# Mutating an antibody Fv against a thioredoxin family protein

The target is a thioredoxin family protein from Eubacteriales.

Target sequence (residues unprefixed): MAVKQIDPKSFEAEVSRSELPVLLEFYASWCPRCAMMEDVLEQFTAEQSGRIKVYSMEEEQAAQLMEYYGVDRVPAFLAFYNGKVTGVIVGGTSKEALESMFRRK

Starting Fv (heavy chain H:, light chain L:, each numbered sequentially): VH: EVQLVESGGGLVQPGGSLRLSCAASGFTFSSYPMSWVRQAPGKGLEWVANISEEGIATYYLDSLKGRFTISRDNAKNSLYLQMNSLRAEDTAVYYCARIDPDLGFALDPWGQGTLVTVSS VL: DIQMTQSPSSLSASVGDRVTITCRASQGIYKYLAWYQQKPGKAPKLLLYAASKLQSGVPSRFSGSGSGTDFTLTISSLQPEDFATYYCQQSFDTLTTFGQGTKVEIK

Computed backbone of the complex, before any changes:
Amino acid sequence: MAVKQIDPKSFEAEVSRSELPVLLEFYASWCPRCAMMEDVLEQFTAEQSGRIKVYSMEEEQAAQLMEYYGVDRVPAFLAFYNGKVTGVIVGGTSKEALESMFRRK
Amino acid sequence: EVQLVESGGGLVQPGGSLRLSCAASGFTFSSYPMSWVRQAPGKGLEWVANISEEGIATYYLDSLKGRFTISRDNAKNSLYLQMNSLRAEDTAVYYCARIDPDLGFALDPWGQGTLVTVSS
Amino acid sequence: DIQMTQSPSSLSASVGDRVTITCRASQGIYKYLAWYQQKPGKAPKLLLYAASKLQSGVPSRFSGSGSGTDFTLTISSLQPEDFATYYCQQSFDTLTTFGQGTKVEIK
Repeated sequence: MAVKQIDPKSFEAEVSRSELPVLLEFYASWCPRCAMMEDVLEQFTAEQSGRIKVYSMEEEQAAQLMEYYGVDRVPAFLAFYNGKVTGVIVGGTSKEALESMFRRK
Repeated sequence: EVQLVESGGGLVQPGGSLRLSCAASGFTFSSYPMSWVRQAPGKGLEWVANISEEGIATYYLDSLKGRFTISRDNAKNSLYLQMNSLRAEDTAVYYCARIDPDLGFALDPWGQGTLVTVSS
Repeated sequence: DIQMTQSPSSLSASVGDRVTITCRASQGIYKYLAWYQQKPGKAPKLLLYAASKLQSGVPSRFSGSGSGTDFTLTISSLQPEDFATYYCQQSFDTLTTFGQGTKVEIK
């Protein structure tokens, strides 16, 4: 299940105003560490279908957003709830770590 | 032939600034991320900075953030390193290098290097 | 950051010897490891990439092995032109790093 890519023009509608929680990945095409996350994200996306929206954004497009959220390296993962960041992971990660960012009971 | 040539090194006082240039030829410069690597006299290789193909995304050795700025001008096939607030420990040969995705993102080729000496 | 540790820091060898240099990453980097040779006063030269792939123009006496965290450069029969310093480098992260280097000297 491929992760949907978005551009910064879509960020407000798809992330900030989303009714569902959102996971947003920042990545670089020349970053093998980012490439290793593809299977993890595809599995997370499939398991969270209908409950969490999952997007990725390439670093060149994401530069202003990365600066705004204080992210200076890739891969990076931001959890959004009601338009606000509720979790950040910088670096390679596991499916379990991604899941833990969305545990709100 | 693929070639990288650095220039702009020299003697500078502590607290000074210097701008290094790297001229690229023999390949499509805008298709490759680029790197600066330095080597202090008698020491090993130390990575300085990387820059994306379009020049928007940059990455730095943590100790150099705020003092050094990597940039590129793809229309001129040129890579730059702006070095500010220079210190004696910045004395090194500075190499530019191409990051090659087909070589597992290894560095090839390297320029010949340009010497920066920071001394009173 | 991913730290790269080379061993040994130097060695002495004779022409014809088999030489082995190791490199350890502080975390898994798959096969994204390169080896470089540097002679005094010269820029580094790429020898191997992707842990084991030989760069064009590099003699077949050079070989590499390993994946994950532990990597080896081997020179099967040392030649006079192989006396140099060797560096490993991880290319897995955009924050790339080098090993400390291994100087190979004539005995």

All structures and binding outcomes here are computed predictions, not laboratory measurements.

## Trial 1

H:S52 touches W30 and hydrogen-bonds to E60, while L:Y32 rests on P32. What do H:S52K and L:Y32E do together?

Prediction: The pair is predicted to be very harmful, so the starting design remains the running best. No reliable binding pose emerges. Lysine may be too long, or glutamate a poor partner for nonpolar P32.

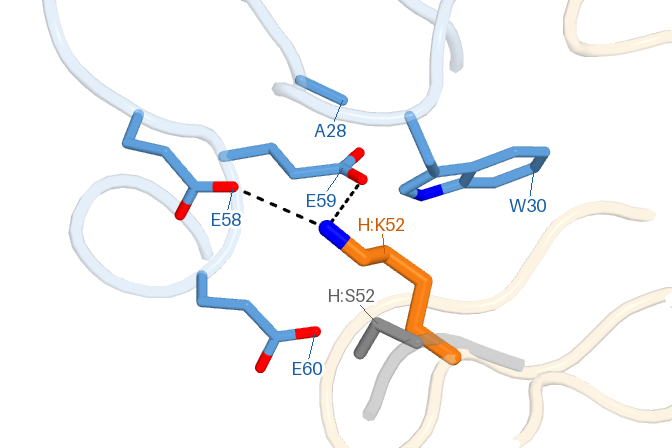
H:S52K near W30, E59 and E60, with the old side chain gray, the new one orange and target residues blue. Each close-up shows one of several predicted models, with close polar atoms joined by dashes; the description keeps to bonds found in a majority of the models.

## Trial 2

H:I56 lies against E60. How does H:I56E fare?

Prediction: Predicted to be very helpful, this mutation gives the new running best. H:E56 still touches E60, and both it and H:E53 gain backbone hydrogen bonds to that residue, while H:S52 leaves W30. The loop may settle more favorably, since charge alone would argue against another acid here.

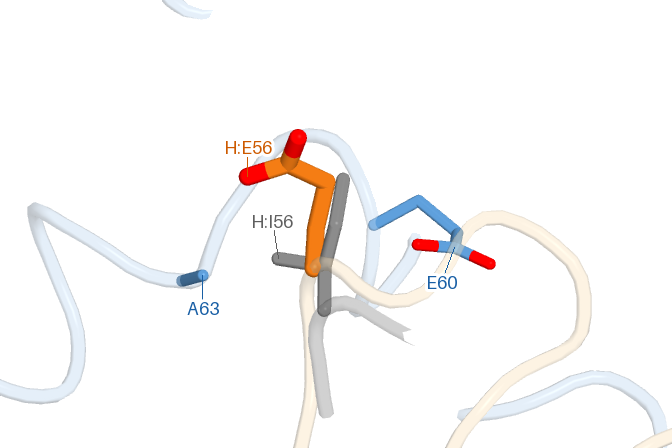
H:I56E beside target E60 and A63.

## Trial 3

H:P33 sits against W30, and H:S52 hydrogen-bonds to E60. What follows from H:P33A with H:S52A?

Prediction: The combination is predicted to be very harmful and is dropped. Both alanines touch W30, but E60 loses its hydrogen bonds from H:S52 and H:E53. Those losses, or a loop loosened without proline, could be responsible.

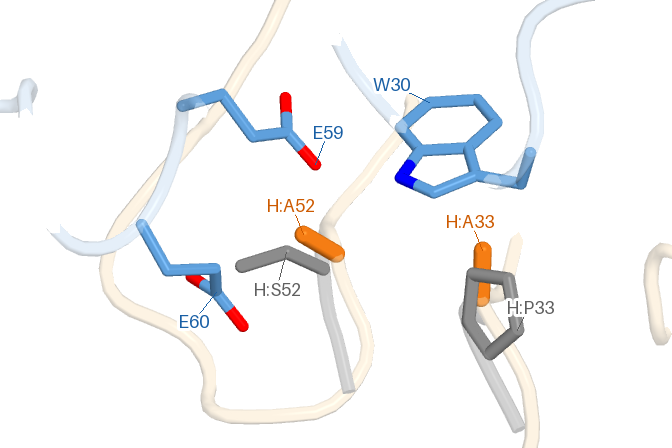
H:S52A and H:P33A with target W30, E59 and E60.

## Trial 4

H:I99 contacts W30, and L:Y32 contacts P32. What is the effect of H:I99T plus L:Y32H?

Prediction: The running best stays, as the pair is predicted to be very harmful. The Fv cannot be placed with confidence. Both replacements are smaller and more polar, and probably cover the target's rings less well.

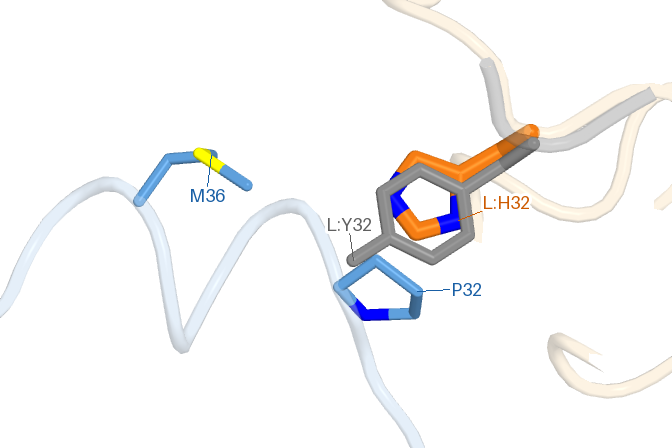
L:Y32H overlaid on the earlier pose, near target P32 and M36.

## Trial 5

H:E53 makes a backbone hydrogen bond to E60 but sits near the like charges of E59 and E60. L:Y30 touches M36. What about H:E53P with L:Y30N?

Prediction: These mutations are predicted to be helpful, and both enter the running best. H:P53 only grazes W30, E59 and E60, L:N30 still meets M36, and H:S52 gains contact with E59. Reduced repulsion plausibly outweighs the lost bond.

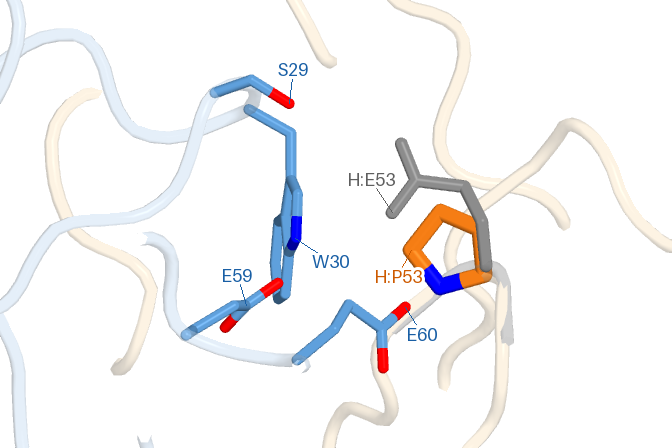
H:E53P near target W30, E59 and E60.

## Trial 6

H:P53 skims W30, E59 and E60, and H:I99 leans on W30. How do H:P53L and H:I99L change things?

Prediction: They are predicted to be harmful, and neither is kept. H:L53 makes a backbone hydrogen bond to E60 and H:L99 still meets W30, so the contacts leave the decline unexplained.

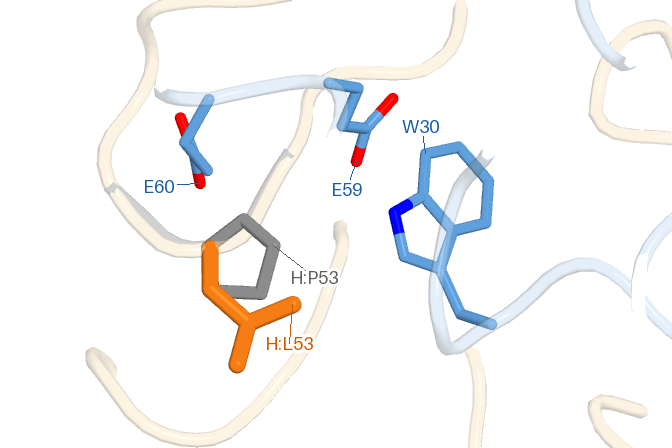
H:P53L near target W30, E59 and E60.

## Trial 7

H:S52 touches E59 and E60, hydrogen-bonding to the latter. What does H:S52R do?

Prediction: Arginine is predicted to be very harmful, so serine stays. No dependable pose is found. Despite the attractive charge nearby, this position probably lacks room for a long side chain.

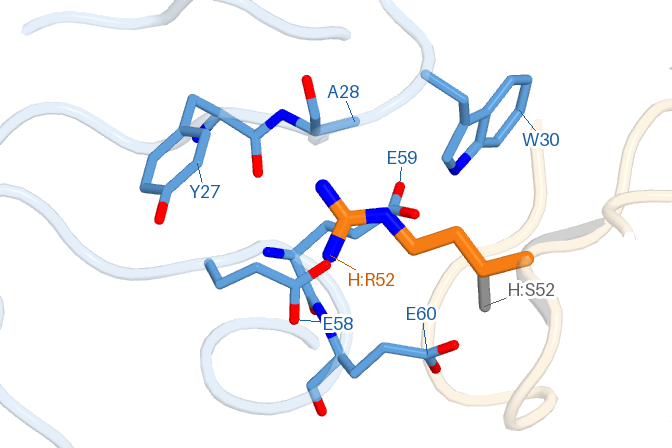
H:S52R overlaid on the earlier pose, among target A28, W30, E59 and E60.

## Trial 8

H:E54 makes a backbone hydrogen bond to the like-charged E60, and H:A57 touches E59. What happens with H:E54K and H:A57R?

Prediction: The pair is predicted to be helpful and joins the running best. H:K54 keeps the backbone bond without the repulsion. H:R57 forms a salt bridge with E59, reaches A63 and M66, and hydrogen-bonds to the D72 backbone.

Elsewhere, H:G55 bonds to E60, L:D93 pairs with R73, H:S52 trades E59 for W30, and H:Y59 leaves R73 and V74. Better charge matching is the likely reason, though neither mutation is tested alone.

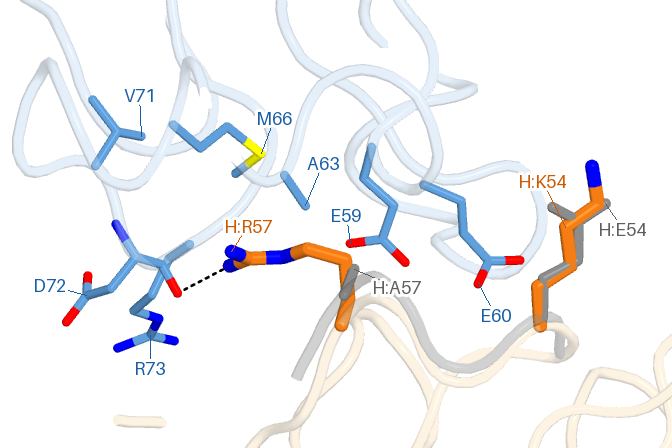
H:A57R and H:E54K with target E59, E60, A63, M66 and D72.

## Trial 9

H:F105 lies against W30 and P32, and L:Q27 hydrogen-bonds to R33. What comes of H:F105Q with L:Q27S?

Prediction: This pair is predicted to be harmless, with no real gain, and the running best stands. H:Q105 keeps both contacts, L:S27 has no lasting target contact, and H:N50 leaves W30. The bond to R33 appears dispensable, unless the two effects cancel.

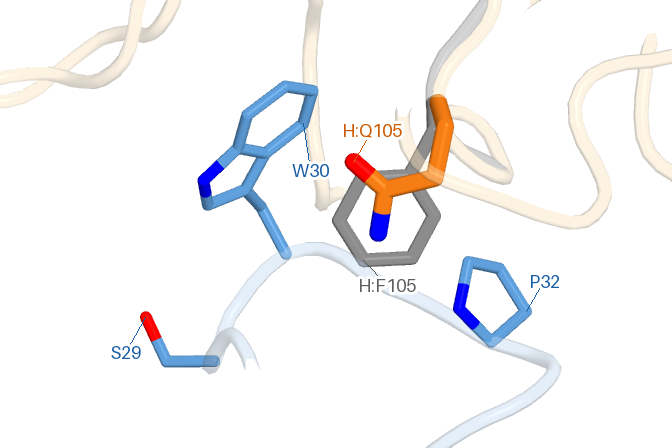
H:F105Q beside target S29, W30 and P32.

## Trial 10

H:S52 touches W30 and bonds to E60, while H:R57 engages E59, A63, M66 and D72. How do H:S52L and H:R57A fare?

Prediction: Together they are predicted to be very harmful and are discarded. The complex has no trustworthy pose. Leucine may crowd the serine's site, and alanine cannot form arginine's salt bridge.

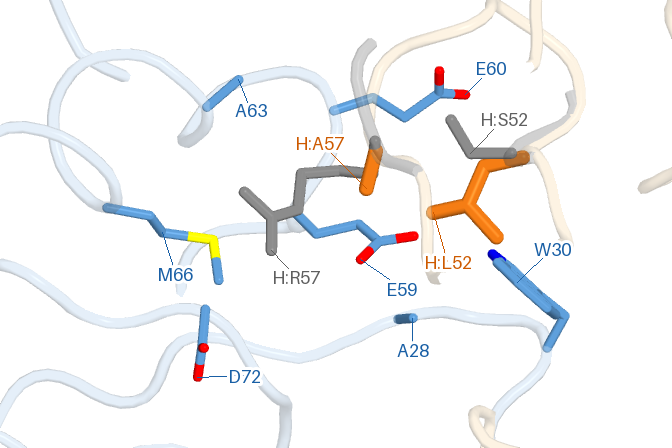
H:R57A and H:S52L overlaid on the earlier pose, with target W30, E59, E60, M66 and D72.

## Trial 11

H:F105 contacts W30 and P32. What does H:F105Y do?

Prediction: The mutation is predicted to be harmless, changing little, and is not adopted. Tyrosine meets the same residues, suggesting that its hydroxyl is accommodated but adds nothing.

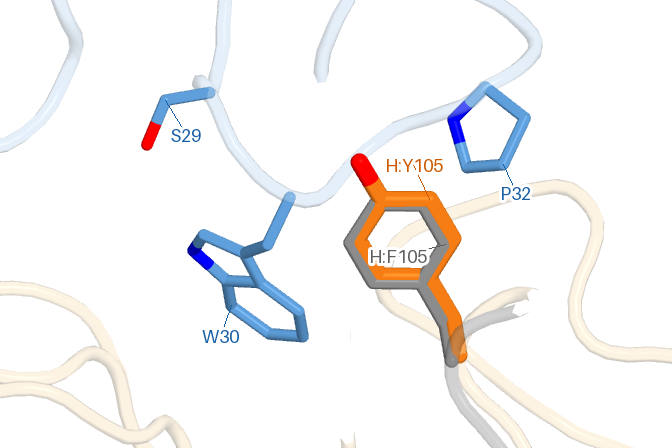
H:F105Y beside target S29, W30 and P32.

## Trial 12

L:N30 touches M36. What happens when L:N30Y restores the starting residue?

Prediction: Reverting is predicted to be harmless but no better, so asparagine stays. Tyrosine also touches M36. This hints that H:E53P drove the gain in trial 5, although the background has since changed.

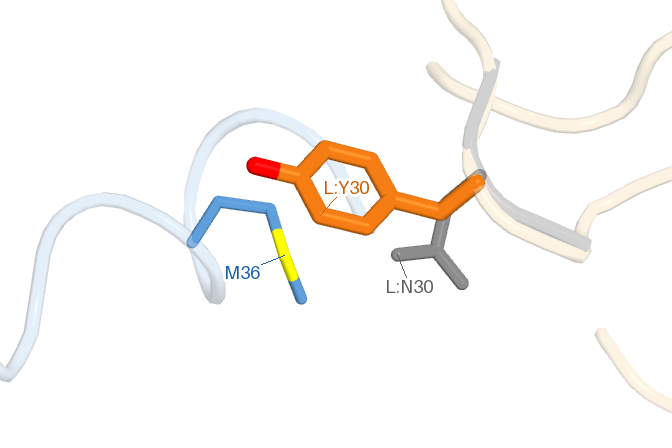
L:N30Y next to target M36.

## Trial 13

H:P33 and L:T94 both border W30. What results from H:P33S and L:T94V?

Prediction: The change is predicted to be very harmful and is not carried forward. H:S33 scarcely reaches W30, and L:V94 meets C31 instead. H:N50, H:S52 and H:I99 also lose W30, although H:Y59 regains R73. The pocket around the tryptophan seems to loosen.

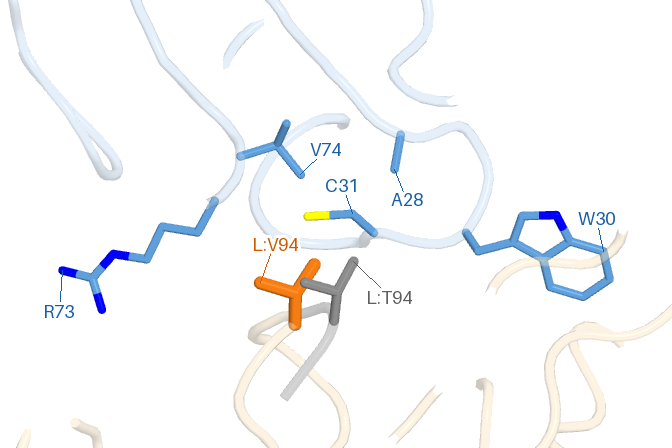
L:T94V among target W30, C31, R73 and V74.

## Trial 14

H:Y59 rests against W30 and E59 and hydrogen-bonds to E59, while L:S91 just brushes P32. What do H:Y59R and L:S91T do?

Prediction: They are predicted to be very harmful, leaving the running best unchanged. No convincing pose results. Arginine may substitute poorly for the aromatic ring, or threonine's extra methyl may crowd its neighbors.

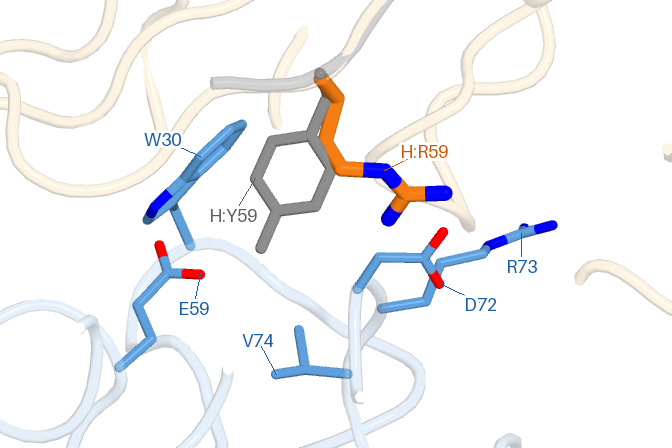
H:Y59R overlaid on the earlier pose, near target W30, E59 and R73.

## Trial 15

H:Y59 contacts W30 and both touches and hydrogen-bonds to E59. How does H:Y59H compare?

Prediction: Histidine is predicted to be very harmful, so tyrosine remains. H:H59 keeps the W30 contact and the hydrogen bond but no longer lies snugly against E59, while L:T94 picks up C31. Tyrosine's size and reach apparently matter beyond the bond itself.

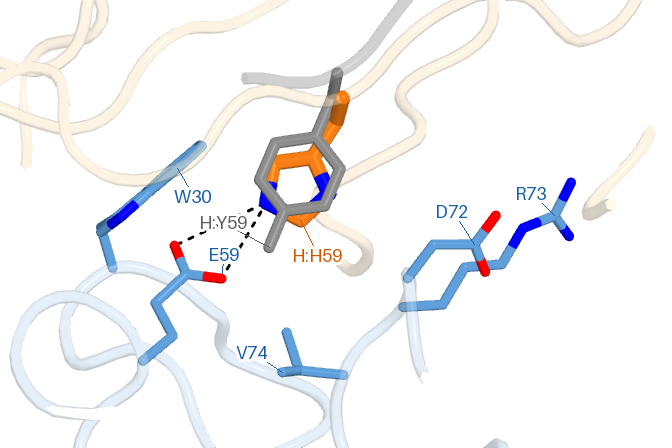
H:Y59H near target W30, E59 and R73.

## What the target wants

The overall best design carries H:I56E, H:E53P, L:Y30N, H:E54K and H:A57R. It is predicted to be far better than the start, with a confidently modelled interface.

Final sequence: VH: EVQLVESGGGLVQPGGSLRLSCAASGFTFSSYPMSWVRQAPGKGLEWVANISPKGERTYYLDSLKGRFTISRDNAKNSLYLQMNSLRAEDTAVYYCARIDPDLGFALDPWGQGTLVTVSS VL: DIQMTQSPSSLSASVGDRVTITCRASQGINKYLAWYQQKPGKAPKLLLYAASKLQSGVPSRFSGSGSGTDFTLTISSLQPEDFATYYCQQSFDTLTTFGQGTKVEIK

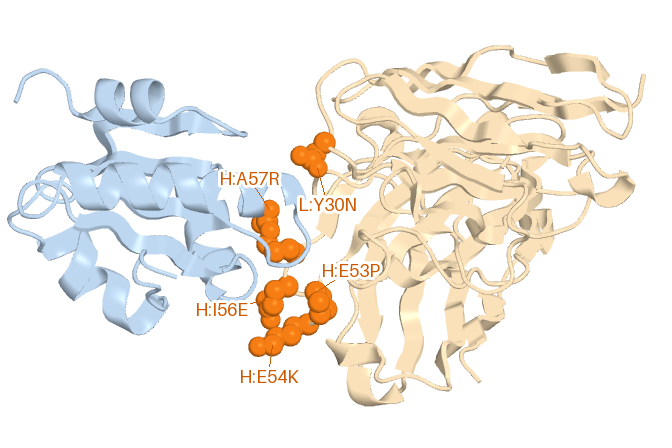
The final complex, with the target pale blue, the binder pale orange and mutated side chains as orange spheres.

The predictions favor a close-fitting pocket around W30, lined by H:P33, H:I99, L:T94 and the large aromatic ring of H:Y59, with L:Y32 covering P32. Of these, only H:Y59 is tested alone. H:F105 tolerates tyrosine and apparently glutamine, and L:N30 can equally be tyrosine.

At acidic E59 and E60, they favor a small hydrogen-bonding side chain at H:S52, backbone bonds from the adjoining loop, uncharged H:P53, and the positive pair H:K54 and H:R57. Charge is not the whole story, since H:E56 is strongly preferred to isoleucine. Across the site, the favored design also keeps L:F92 against P32, R33 and M36, and acidic L:D93 paired with R33 and R73, though neither is varied.

The predictions argue against bulky replacements for H:S52, even positive ones, against replacing H:Y59, and against thinning the packing around W30.